An acidic aspartate on a helix of the target, a DUF4878 domain-containing protein, marks a site that also offers aliphatic side chains and arginine-bearing strands. The binder is a 123-residue nanobody, numbered sequentially rather than by an antibody scheme. All structures and outcomes described here are computed, not measured.

Target sequence: MHKMFKWLAVAVVSGVLAACGGGGGSSPESAAKTFVEKSYQGDADAVVAMIHIPEEDKKPGVEEVISGKIKAGVAEQKDYAEKQNGVAEITTEPAQVSPNDSKRATVNVQIKFKNDKTRQDRVRLIEVDGNWKINL

Starting nanobody: QLQLQESGPGLVKPSETLSLTCTVSGGSVESSIYHWGWIRQPPGKGLEWIGHIDYIGSAKYNPSLENRVTISVDTSKNQFSLKLSSVTAADTAVYYCARFLLLSPTEVMVSYRGQGTLVTVSS

Computed backbone of the complex, before any changes:
């Protein structure tokens, strides 16, 4: 469970920032950065609000199960960050928008911790009604 | 839009291995919450769960089949597969690849199902 909440730890040091391409407040880069930041802060409610739930899973009880899985992953991310003395820096690489669907993107997010350990999280996103949401 | 497409031979001889591949498009097998796997429906019978796997390779199988079944995932091709060895006529069925959501340690839901492919086991 713990190592597989998709945010797979990769020892990468990178200074690449994705801010140049982000127009308004709904860019895939800004959504991915917020998602990673809130996850390591342990803000489970904020993270749940960012997740896209597919229509086939909008059934009684299923949304609660998905929310529960997200909260468990957020708790693991918070615990990991605390063991690394906290997050020092979060940067994004430019969004890689799907060539076949402009509403789908992937953003690589680089995390540096205060003990100098690093991680890369690959964040998948989908645009729904002008807002980029996390596509787990 | 997510699509799951089964592929593989529709006819398999008794005692051989049934081999199917599911290609995922409109989504990624690399998921932190979904599992990938197979169900089947023999003619005139209900659906039977075969097994599922997460993208790291941790699999769970129907106990009645576990000694003959292997499910694998290939994240580089965005695919997962089924191998069922030593088949008999009883293994004739429509085989579906599926995306599963685990509701609890002991309960699973089919979140999305492919269109299915008939596999006949015959001499």
């Amino acid at each position: 469970m713990h190592k597989m909440f998709k945010w797979l730890a990769v020892a990468v040091v990178s200074g690449v920032l994705a801010a140049c391409g982000g127009g308004g407040g709904s860019s895939p880069e800004s959504a991915a950065k917020t998602f990673v930041e809130k996850s390591y802060q342990g803000d489970a409610d904020a993270v749940v609000a960012m997740i896209h739930i597919p229509e086939e899973d909008k059934k009684p009880g299923v949304e609660e199960v998905i929310s529960g899985k997200i909260k468990a992953g957020v708790a693991e991310q918070k615990d990991y960050a605390e063991k690394q003395n906290g997050v020092a820096e979060i940067t994004t690489e430019p969004a890689q928008v799907s060539p076949n669907d402009s509403k789908r993107a992937t953003v690589n997010v680089q995390i540096k911790f205060k003990n100098d350990k690093t991680r890369q999280d690959r964040v998948r996103l989908i645009e729904v009604d002008g807002n980029w949401k996390i596509n787990l | 839009q997510l699509q799951l497409q089964e592929s593989g031979p529709g006819l398999v001889k008794p005692s051989e291995t049934l081999s199917l591949t599911c290609t995922v498009s409109g989504g990624s097998v690399e998921s932190s919450i979904y599992h990938w796997g197979w169900i089947r429906q023999p003619p005139g019978k209900g659906l039977e769960w075969i097994g599922h796997i997460d993208y790291i390779g941790s699999a769970k199988y129907n106990p009645s089949l576990e000694n003959r079944v292997t499910i694998s995932v290939d994240t580089s091709k965005n695919q997962f597969s089924l191998k069922l060895s030593s088949v008999t006529a009883a293994d004739t069925a429509v085989y579906y690849c599926a995306r599963f959501l685990l509701l609890s340690p002991t309960e699973v839901m089919v979140s999305y199902r492919g269109q299915g492919t008939l596999v006949t086991v015959s001499s």

In the starting model, that aspartate, D57, accepts hydrogen bonds from binder Y34 and S111, while target E56 pairs with binder R99. Binder I33, L101, L103 and M109 cover a helical patch formed by target V62, V65, I66 and K69, and CDR1 also reaches target R104, R124 and L136. Each design is built on and compared with the reference, the best sequence so far, initially the starting nanobody.

## Design 1: I33M+S111R

I33, in CDR1, rests against target I66, K69 and L136, and S111, in CDR3, hydrogen-bonds to target D57. When the binder is modified through I33M+S111R, its predicted affinity falls sharply. No reliable pose emerges. Arginine may be too long for the serine's place, but the effects of the replacements cannot be separated.

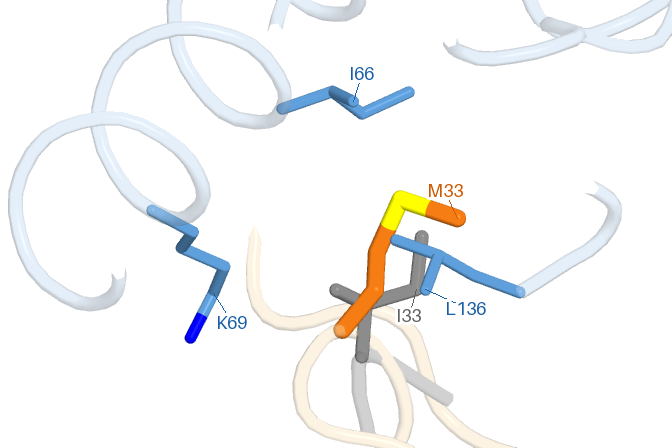
I33M beside target I66, K69 and L136, with the old side chain gray, the new one orange and target residues blue. Only one of the repeated predictions is pictured each time, with dashes for its possible hydrogen bonds; some don't hold up in repeat predictions, and the text doesn't count them.

## Design 2: Y34L

Y34, in CDR1, lies against target D57 and hydrogen-bonds to it. Variant Y34L has far lower predicted affinity than the reference. Its placement is uncertain, but leucine has no hydroxyl to offer the carboxylate, a plausible cause of the loss.

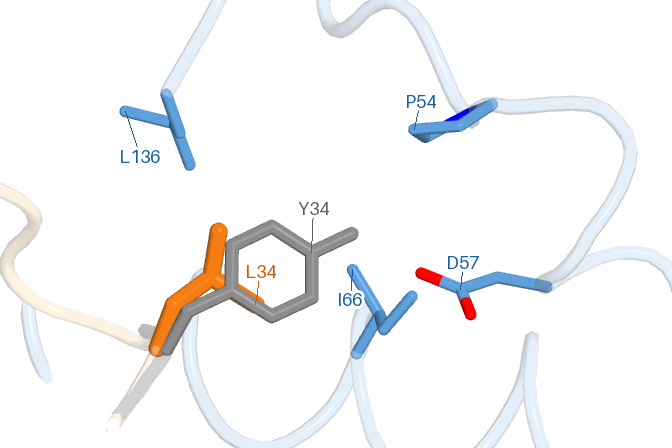
Y34L laid onto the reference pose, with target P54, D57, I66 and L136.

## Design 3: I33F

Phenylalanine replaces the CDR1 isoleucine that contacts target I66, K69 and L136. Engineered into the reference, I33F greatly loosens modelled binding. No dependable contacts can be assigned. Since the side chain remains hydrophobic, the ring's size or shape is the likelier problem.

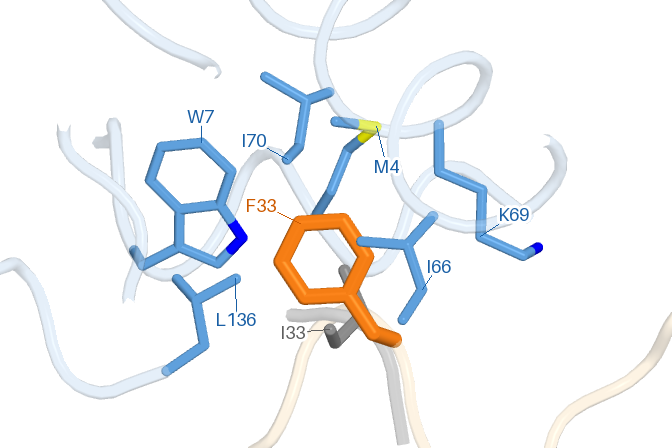
I33F with target M4, W7, I66, K69, I70 and L136.

## Design 4: E30L+L103I

E30, in CDR1, forms a salt bridge with target R124, and L103, in CDR3, touches target V65. Under E30L+L103I, interaction with the target is expected to be strongly disfavoured. The pose is unresolved. Removing the charge that complements R124 is a likely cost, although altered branching at 103 may contribute.

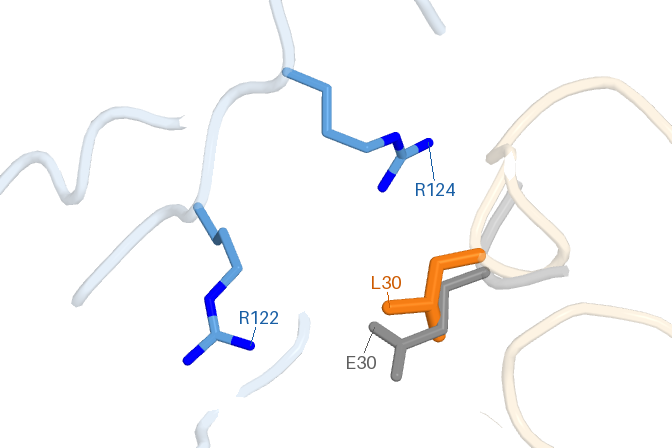
E30L with target R122 and R124.

## Design 5: I33D

Aspartate takes the place of I33, the CDR1 neighbour of target I66, K69 and L136. The I33D variant is predicted to engage the target far less strongly than the reference. It has no well-defined pose. Despite the nearby lysine, burying a carboxylate among aliphatic groups is probably costly.

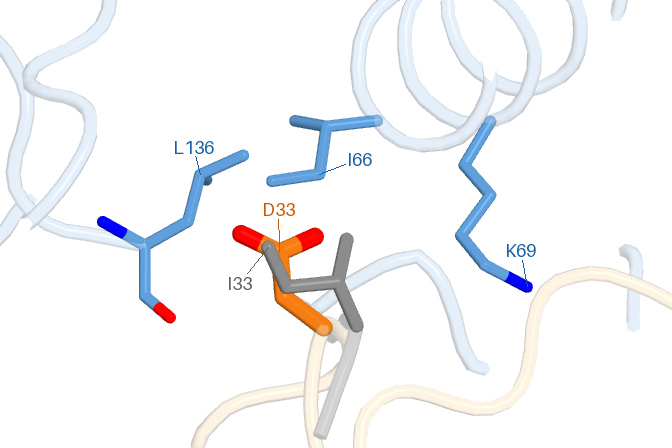
I33D laid onto the reference pose, with target I66, K69 and L136.

## Design 6: I33T+I56L

Binder I33 sits against target I66, K69 and L136, whereas I56, in CDR2, has no consistent target contact. With I33T+I56L, computed affinity drops steeply. The complex cannot be modelled with confidence. The smaller, more polar threonine may cover the patch poorly, though I56L could share responsibility.

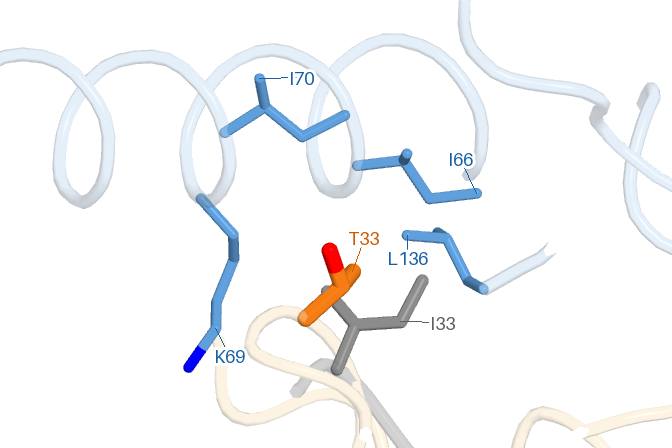
I33T with target I66, K69, I70 and L136.

## Design 7: E30W+Y55L

Binder E30 pairs with target R124, while Y55, in CDR2, makes no lasting contact. For variant E30W+Y55L, predicted affinity is far below that of the reference. No trustworthy pose is obtained. As in design 4, loss of the salt bridge is a reasonable explanation, but again a second replacement is present.

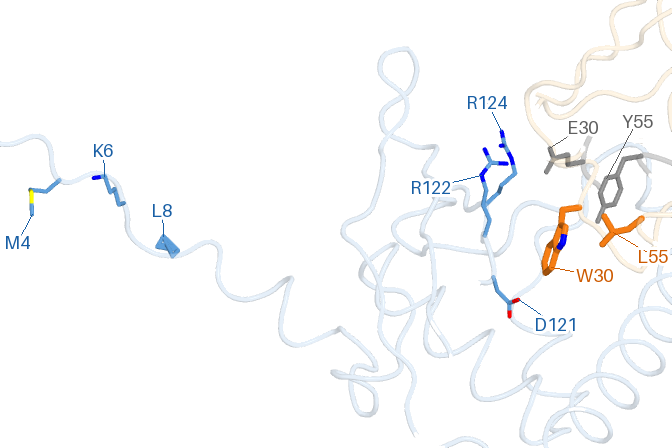
E30W+Y55L with target M4, K6, L8, D121, R122 and R124.

## Design 8: L102G

L102, in CDR3, hydrogen-bonds to target K69 through its backbone. Introduced into the reference, L102G loosens predicted binding. The new contacts are uncertain. Glycine retains the bonding backbone atoms, so that contact alone does not explain the result; greater loop flexibility might.

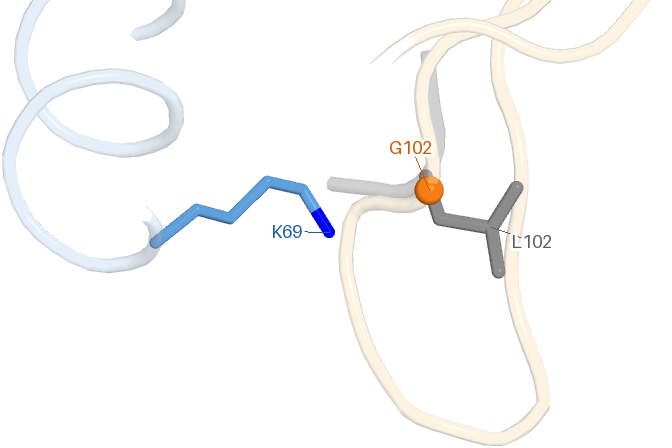
L102G with target K69.

## Design 9: I56S+S111V

Binder I56 has no stable partner on the target, and S111 hydrogen-bonds to target D57. Under I56S+S111V, the modelled interaction is disfavoured. No clear binding geometry results. Valine cannot reproduce the serine's hydrogen bond, which may account for the decline, although its effect is not isolated.

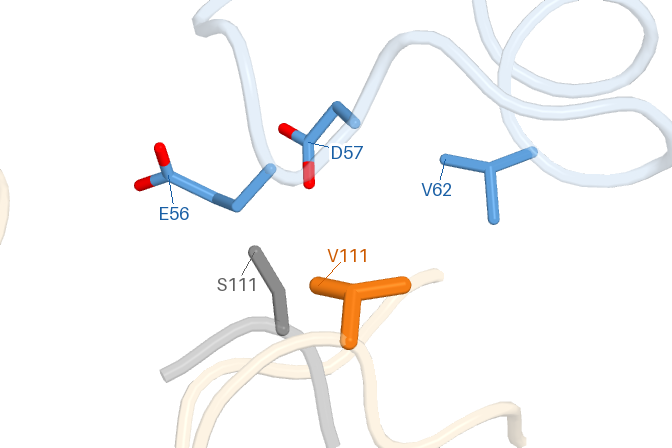
S111V with target E56, D57 and V62.

## Design 10: M109S

M109, in CDR3, leans on target V62. The M109S variant is predicted to engage the target about as strongly as the reference, which remains the starting nanobody. S109 makes no persistent contact, suggesting that the methionine's packing contributes little.

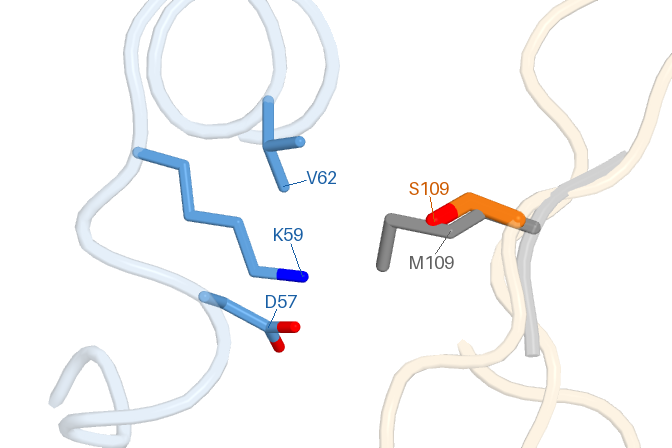
M109S with target D57, K59 and V62.

## Design 11: I33L+I56M

Binder I33 meets target I66, K69 and L136, while I56 lacks a regular contact. Modifying the binder through I33L+I56M raises its predicted affinity, and this design becomes the reference. L33 packs only against I66, M56 still lacks a partner, and binder S28 loses its hydrogen bond and packing with target R124. These contacts do not explain the gain. Leucine may suit the patch by keeping isoleucine's size and hydrophobicity in a different shape, but neither replacement can be credited alone.

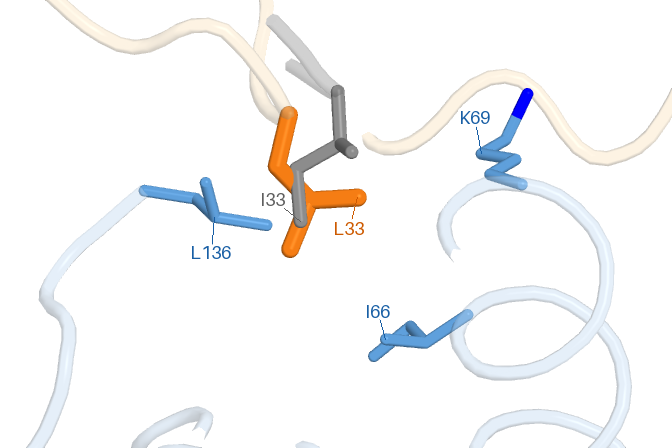
I33L with target I66, K69 and L136.

## Design 12: S111T

Threonine adds a methyl group to the CDR3 serine that hydrogen-bonds to target D57. Variant S111T has lower computed affinity than the new reference. T111 only grazes D57, while binder L101 gains contact with target V65. The methyl group probably keeps the hydroxyl from a good bonding position, and the extra packing does not appear to compensate.

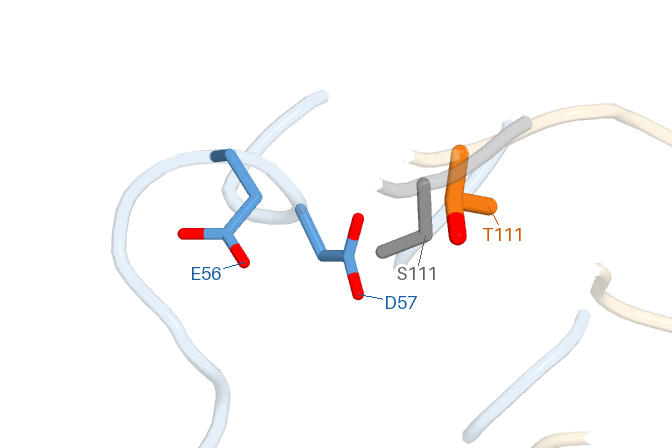
S111T with target E56 and D57.

## Design 13: L101G+S111N

In CDR3, L101 lies across target I66 and K69, and S111 bonds to target D57. Built into the reference, L101G+S111N severely weakens predicted binding. The binder finds no reliable placement. Glycine removes hydrophobic cover from the helix and asparagine shifts the hydrogen-bond donor outward; either could be responsible.

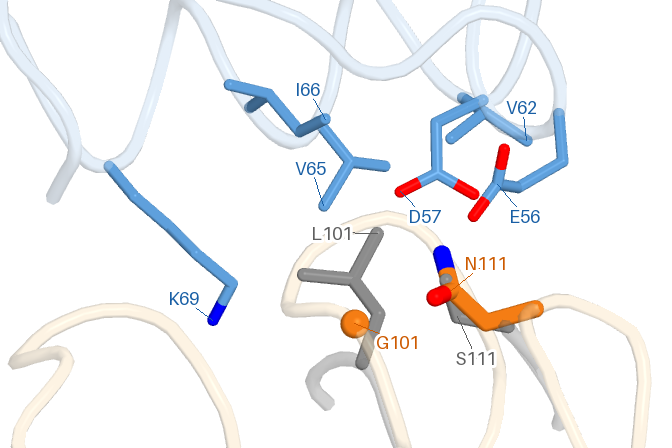
L101G+S111N laid onto the reference pose, with target E56, D57, V62, V65, I66 and K69.

## Design 14: S111M

Methionine replaces binder S111, whose hydroxyl bonds to target D57. Under S111M, interaction is predicted to be heavily disfavoured. No pose is well supported. Together with the other replacements here, this suggests that the position needs both small size and a well-placed donor.

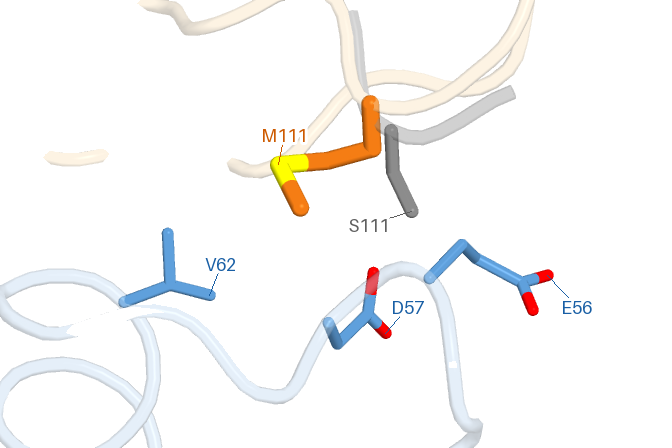
S111M with target E56, D57 and V62.

## Design 15: M109Y

Tyrosine replaces the CDR3 methionine that rests on target V62. The M109Y variant is predicted to engage the target more strongly than the reference and is carried forward. Y109 keeps the V62 contact and adds hydrogen bonds to target K59 and the backbone of target E56. Its ring probably carries a hydroxyl to partners that serine is too short to reach.

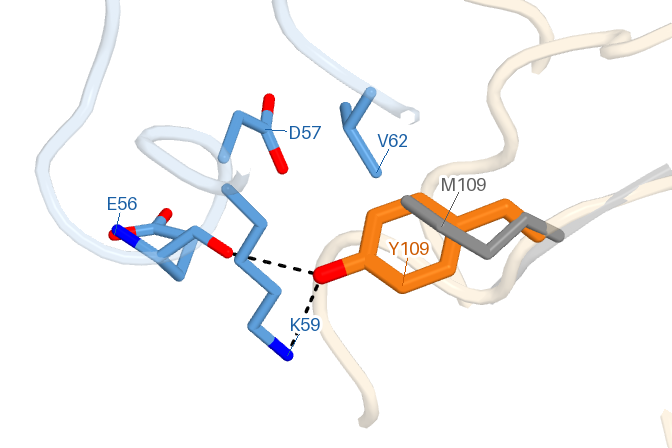
M109Y with target E56, D57, K59 and V62.

## What the predictions favour

The best design overall is I33L+I56M+M109Y. Its predicted binding is far better than that of the starting nanobody, and its interface is modelled with moderate confidence.

Final nanobody: QLQLQESGPGLVKPSETLSLTCTVSGGSVESSLYHWGWIRQPPGKGLEWIGHIDYMGSAKYNPSLENRVTISVDTSKNQFSLKLSSVTAADTAVYYCARFLLLSPTEVYVSYRGQGTLVTVSS

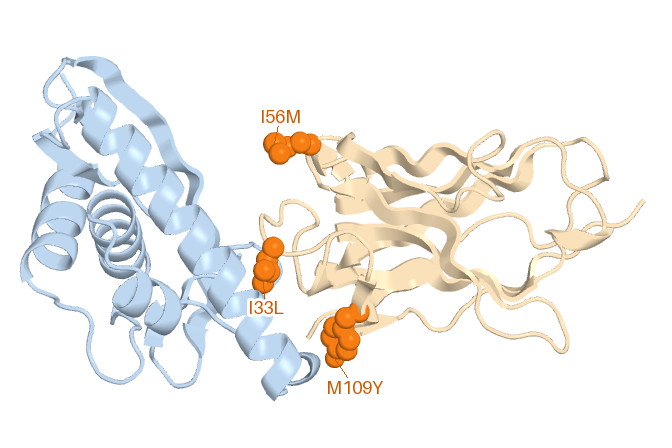
The whole final complex, with the target pale blue, the binder pale orange and the I33L+I56M+M109Y side chains as orange spheres.

Around target D57, the predictions favour hydroxyl donors on the binder: tyrosine at 34 and a compact serine at 111. Against target V65, I66 and K69, the best model places leucines at 33, 101 and 103, although the gain with L33 is seen only alongside M56. At 109, the predictions favour tyrosine, which combines packing with hydrogen bonding. They also support keeping complementary charges: in the final model, binder E30 pairs with target R122 and R124, and binder R99, never varied, pairs with target E56 and D57.

Single replacements argue against an aromatic or acidic residue at 33, leucine at 34, glycine at 102, and enlarging S111, even to threonine. Removing the charge at 30 or the side chain at 101 also appears unfavourable, though those predictions rest on paired replacements.